An arginine on a helix of our target, the ribonuclease P protein component from a Chloroflexota bacterium, is where a loop and two helices of the starting minibinder meet. Nothing here has been tested at the bench: the structures and every change in binding come from computation.

Here is the target: MMVAVMQRHLRLHRQEDFHRLRATGRVWRHPFFILSVTSNNLPHNRYGFVTSKQLGSAVTRNRIRRRLREVMSRAHPFLLSGYDLALIARVPVAGQSYQAITVAVHGLLKQAGLWETER

And here is the 67-residue binder we start from: MSEEQEAANQARLEEIAAEYPGFSAEWLAQIFDAILQSGYGLSSEQILQEILDIIEEQLEQDAEAAQ

The two are predicted to dock like this:
């Protein structure tokens, strides 16, 4: 089954949920991204993708968010459940390859201890 | 970074949190530290501006979602 687009119920988009994340979340860093994470009471994770105007035009920011959604969609089946996550893109991420972005995001998820440890 | 600069940065983050109640000072301080330790040599002013730009985009997204 193709997982090309992140399903709506996995999206963190309500103002109230972002407020809770920004009030209670823990933060991990990478030169390209900041990851903020808080627990939720759901049987699944939810993902938010944050940019800033420093990253470029609206077209550029939308492209960055779309690439991040794709990376997280592919990682999703291998992550621990029950967390709300916000991935905040930093200015240095502009111009990075899809592979470099993937490596950076995977490293942040490891630092946060979010990979499932079944292996 | 000196103790005086750290106190000034914290005071500024608290002012920002007071202006934008959806963003706690504790969370903003974590963001500040994350940007500072990224290794790019940014000044406190540059870091605070990046934080304000992040807040602005989030508020725009919140306003769009409310429509």

That arginine is R22. Nearby, the target's strands expose hydrophobic V27, I34, V50 and I88, and the binder's second and third helices lie across them. Each step edits the running best, which for now is the starting design.

## Step 1: F23G, E50D and I54L

We begin with F23G, E50D and I54L, and predicted binding is weaker. Originally, the binder's F23 rests against target R22, its E50 pairs with target R90, and its I54 covers target I88. The variant cannot be placed reliably, so we cannot say which edit hurts.

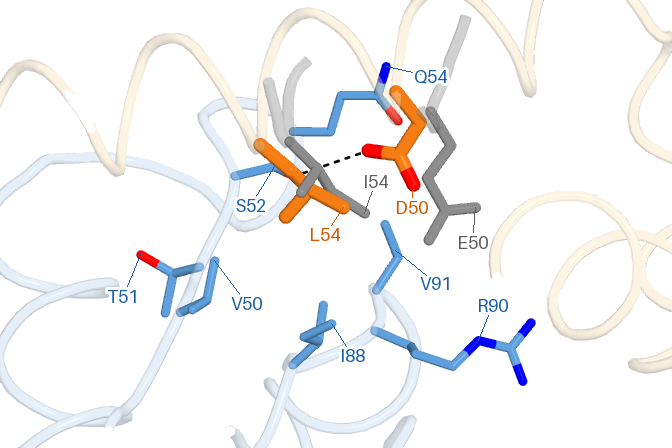
I54L and E50D near target I88, Q54 and R90, with old side chains gray, new ones orange and target residues blue. Here and below, any dashes link polar atoms that lie close in one sampled model; the description keeps to bonds found in a majority of the models.

## Step 2: Q30D, Q37A and Q49E

Together, Q30D, Q37A and Q49E are predicted to impair binding. In the second helix, binder Q30 hydrogen-bonds to the backbone of target G25 and V27, and binder Q37 to target R29. Shorter side chains may fail to reach, though we have no dependable structure to check.

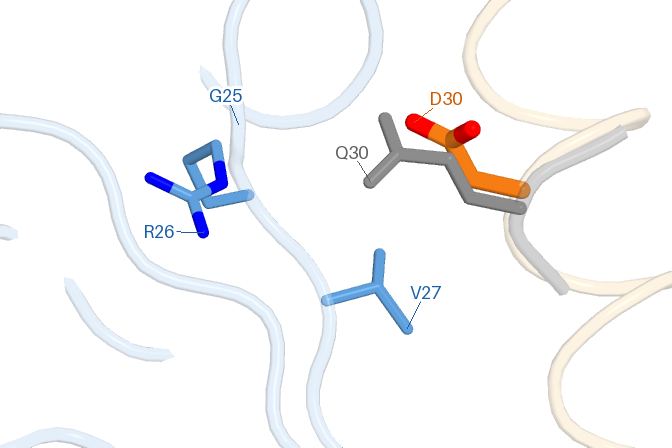
Q30D beside target G25, R26 and V27.

## Step 3: S24M, Q49N and D53W

With S24M, Q49N and D53W, the modelled interface deteriorates sharply. Binder S24 and D53 normally hydrogen-bond to the target's R22 backbone and Q54, respectively. Bulky replacements plausibly disrupt those polar contacts, but the new arrangement is uncertain.

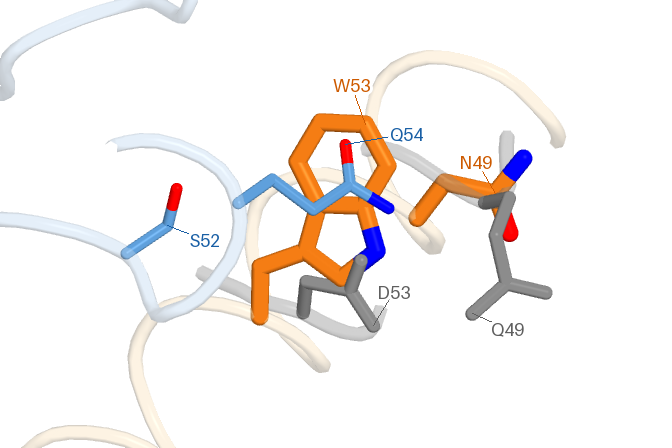
D53W and Q49N near target S52 and Q54.

## Step 4: D62Y

Now D62Y alone: predicted binding is about the same. This third-helix position trades a salt bridge with target R22 for a hydrogen bond, and adds packing against target F18. Gain and loss may cancel, and we keep the aspartate.

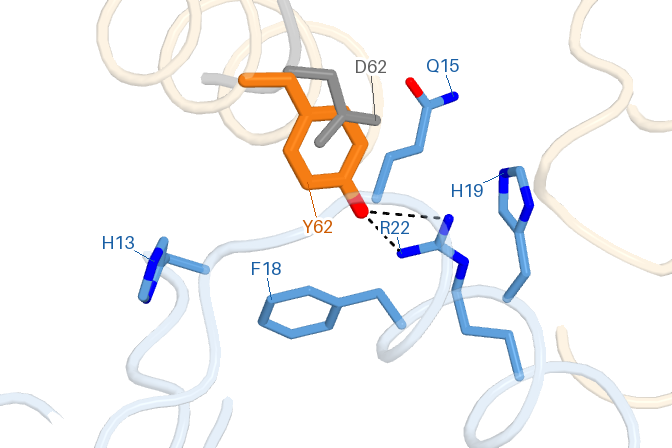
D62Y among target Q15, F18 and R22.

## Step 5: D53E and D62G

D53E with D62G leaves predicted binding essentially unchanged. The longer binder E53 reaches both backbone and side chain of target Q54, while the glycine gives up the salt bridge to target R22. One may offset the other, and neither is kept.

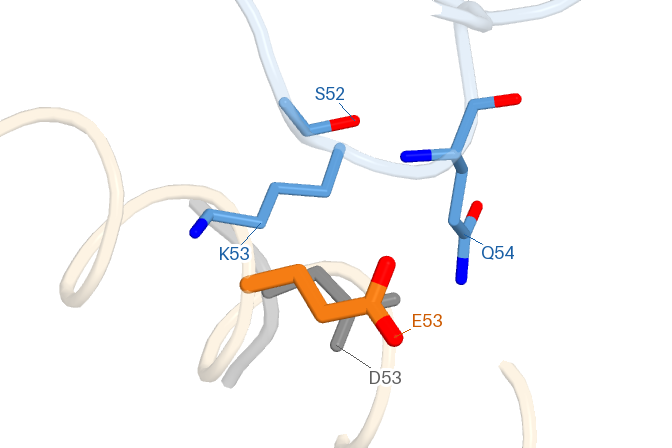
D53E beside target S52, K53 and Q54.

## Step 6: S24N and Q37E

Next come S24N and Q37E, which are predicted to weaken binding. You might expect glutamate to suit target R29, but the serine bonded to the target's R22 backbone changes too. With no trustworthy placement, we cannot separate the effects.

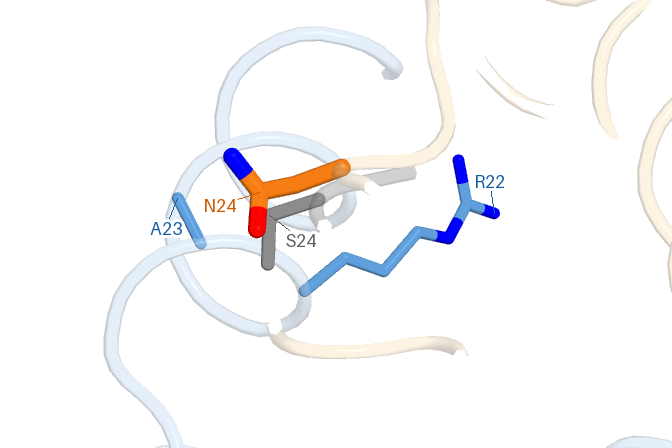
S24N next to target R22 and A23.

## Step 7: Q30A, Y40S and A65E

After Q30A, Y40S and A65E, predicted binding holds level, and the running best stays. Binder A30 still touches target V27 but loses the glutamine's hydrogen bonds, and binder S40 lets go of target P92. Those lost contacts look dispensable, at least in this combination.

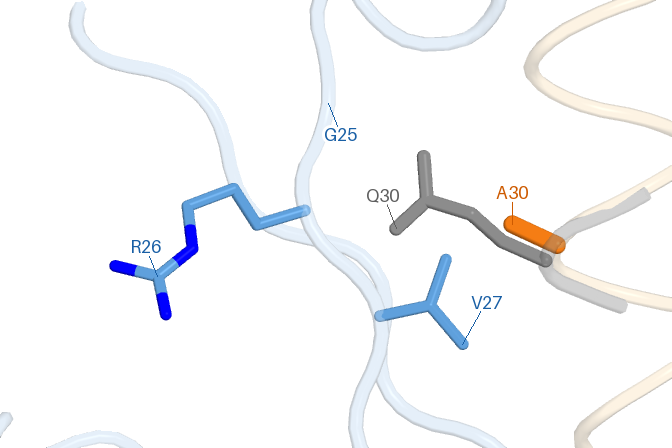
Q30A against target G25, R26 and V27.

## Step 8: E60L

Predicted binding is weaker with E60L. The binder's glutamate forms a salt bridge with target K53, which leucine cannot do. Where the variant sits is unclear, so the cost could be the lost charge or a greasy group in polar surroundings.

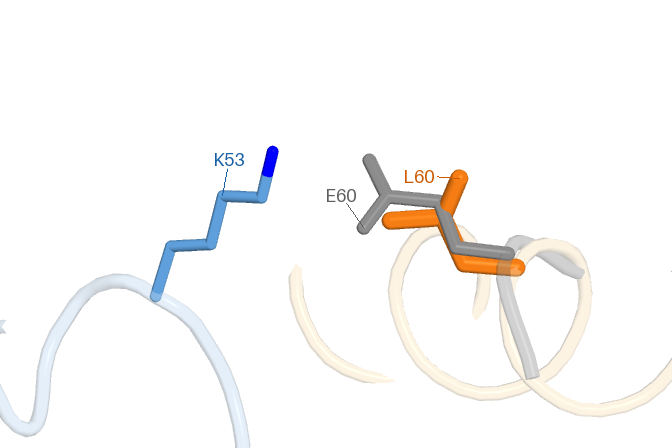
E60L near target K53.

## Step 9: Q30G

Q30G is predicted to impair binding, and gives no reliable complex. Since alanine is tolerated here in step 7, the lost hydrogen bonds are probably not the whole story. Glycine may also loosen the helix and leave target V27 uncovered.

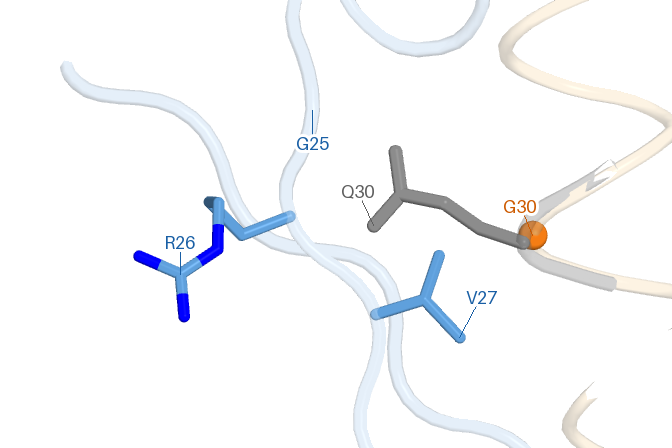
Q30G, laid onto the earlier design's pose, beside target G25, R26 and V27.

## Step 10: I35Y and L42R

When we make I35Y and L42R, the modelled interface deteriorates. Binder I35 lies against target R90, which binder L42 only grazes. Crowding or charge repulsion could be responsible, but the variant's contacts are unresolved.

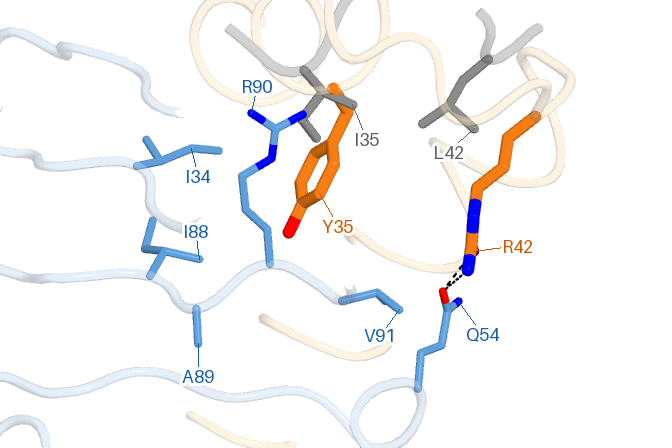
I35Y and L42R near target I34, I88 and R90.

## Step 11: I35F

On its own, I35F is predicted to weaken binding, again without a settled geometry. Taken with the tyrosine variant, this suggests that an aromatic ring fits poorly beside target R90.

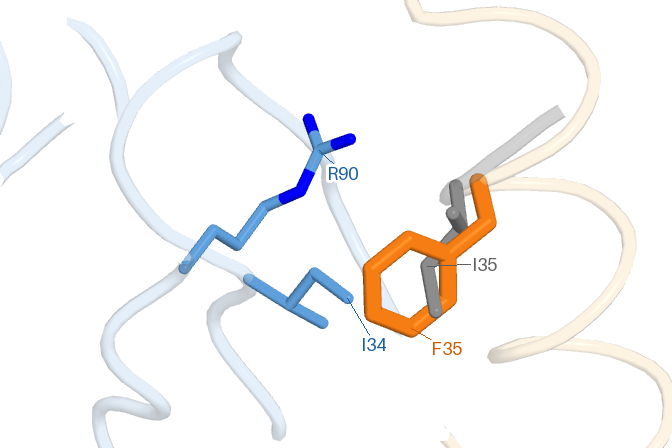
I35F beside target I34 and R90.

## Step 12: Q37R, Y40G and L42Q

Q37R, Y40G and L42Q are predicted to strengthen binding, and all enter the running best. Binder Q42, in a loop, now hydrogen-bonds to target R90, as does binder S38, though that bond also appears in steps 5 and 7 without a gain. Meanwhile, binder R37 leans on target R29 despite their like charges, and binder G40 gives up target P92. The new glutamine may be what helps, but no variant isolates it.

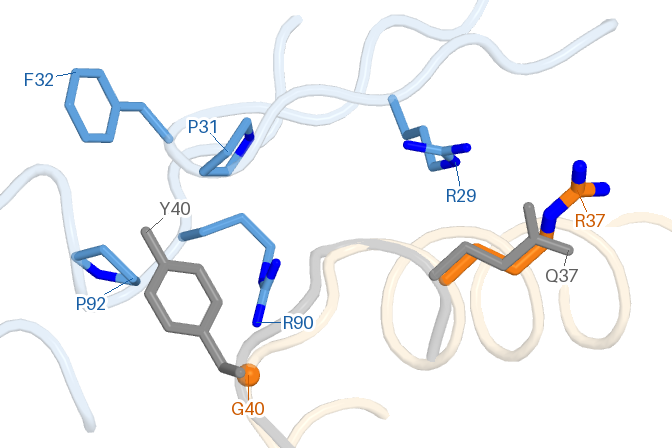
Q37R and Y40G near target R29, R90 and P92.

## Step 13: W27D and D62H

With W27D and D62H, predicted binding is far weaker. Binder W27 spans target R22, G25, S36 and I88 and hydrogen-bonds to that serine, while binder D62 pairs with the arginine. The variant has no credible placement. Because position 62 tolerates other edits, losing the broad tryptophan ring is the likelier cause.

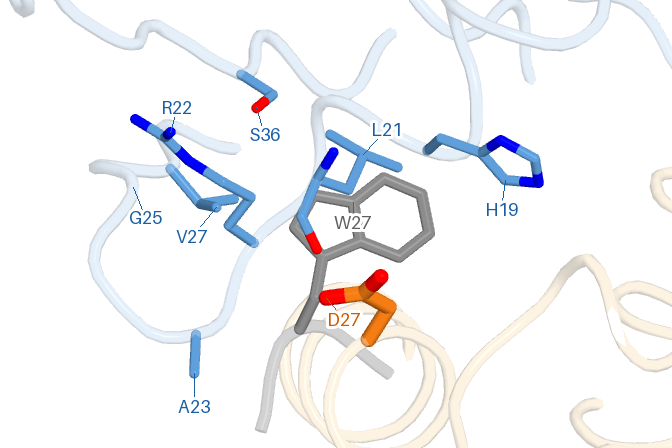
W27D among target R22, G25, V27 and S36.

## Step 14: Q58M

The single edit Q58M is predicted to improve binding greatly, and we carry it forward. In the running best, this third-helix glutamine contacts target F18 and V50; methionine contacts target R22 and V50. Binder E57 also settles against that valine, while losing polar contacts with target T51 and R61. A flexible, nonpolar side chain seems to suit this hydrophobic patch better than an amide.

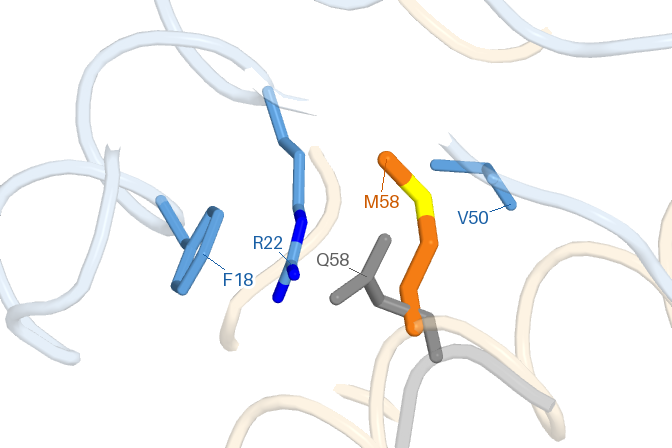
Q58M among target F18, R22 and V50.

## Step 15: I54T

Under I54T, the modelled interface deteriorates severely. The binder's isoleucine sits against target I88, which threonine scarcely reaches. A smaller, polar side chain probably leaves this hydrophobic surface poorly covered.

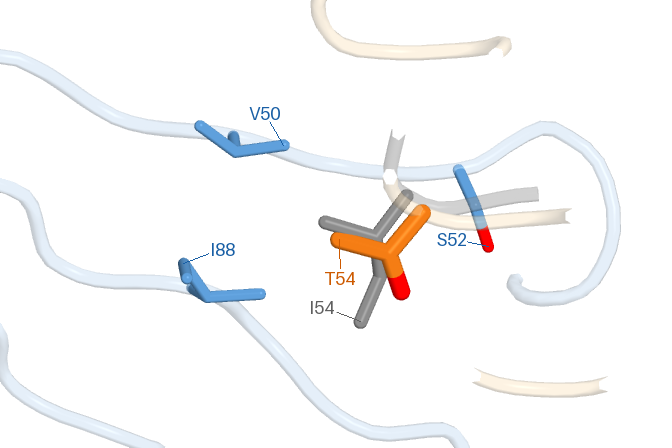
I54T near target V50, S52 and I88.

## Step 16: G22S and E60T

G22S and E60T make predicted binding stronger, and both join the running best. Where the loop glycine only brushes the target, binder S22 rests on target H19 and hydrogen-bonds to target R22 through backbone and side chain. Binder T60 loses the salt bridge to target K53. The loop's gains may outweigh that loss, though neither edit is tried alone.

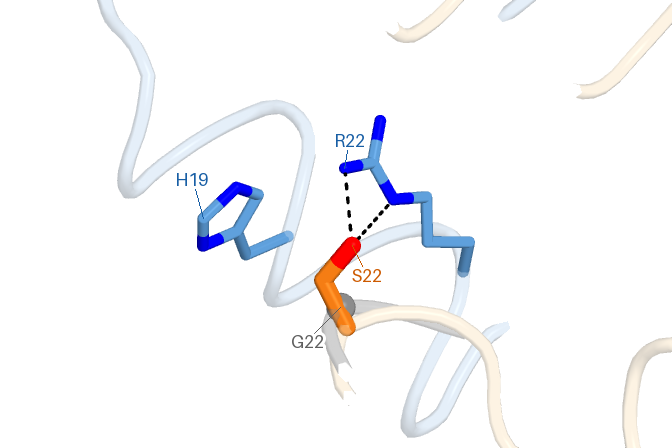
G22S beside target H19 and R22.

## Step 17: A34V, E57M and M58F

Combining A34V, E57M and M58F is predicted to weaken binding greatly, so none is kept. Binder V34 shifts from target I34 to target V27 and R29, binder M57 loses the salt bridge to target R65, and binder F58 reaches further, to target F18, R22 and I88. Elsewhere, binder I35 and Q42 release target R90. The extra packing apparently cannot repay these losses, but we cannot blame any single edit.

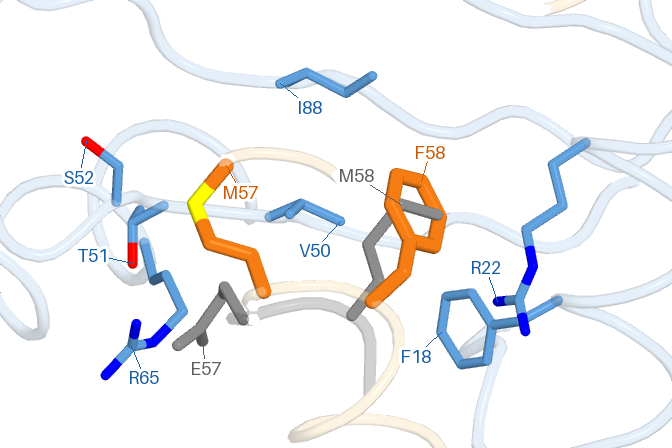
E57M and M58F near target F18, R22, V50, R65 and I88.

## What this target wants

The best design comes from step 16 and carries G22S, Q37R, Y40G, L42Q, Q58M and E60T. Its interface is modelled with confidence, and its predicted binding is far stronger than at the start.

Its sequence is: MSEEQEAANQARLEEIAAEYPSFSAEWLAQIFDAILRSGGGQSSEQILQEILDIIEEMLTQDAEAAQ

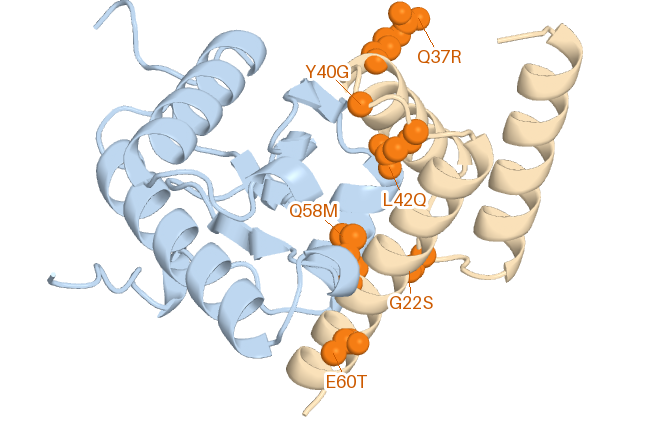
The final complex, with the target pale blue, the binder pale orange and side chains that differ from the start as orange spheres.

The predictions favor a well-fitted hydrophobic centre. The clearest evidence is for binder M58 on target V50 and binder I54 on target I88, with binder W27 and I35 apparently important too. Around that centre, they favor polar partners for the target's arginines: binder S22 and S24 for R22, binder Q42 and E50 for R90, and binder E57 for R65, although that evidence comes from combined edits.

Binder position 62 is more forgiving, and position 60 can do without its charge in at least one setting. The predictions argue against glycine at binder position 30, aromatic rings at 35, a small polar residue at 54 and leucine at 60.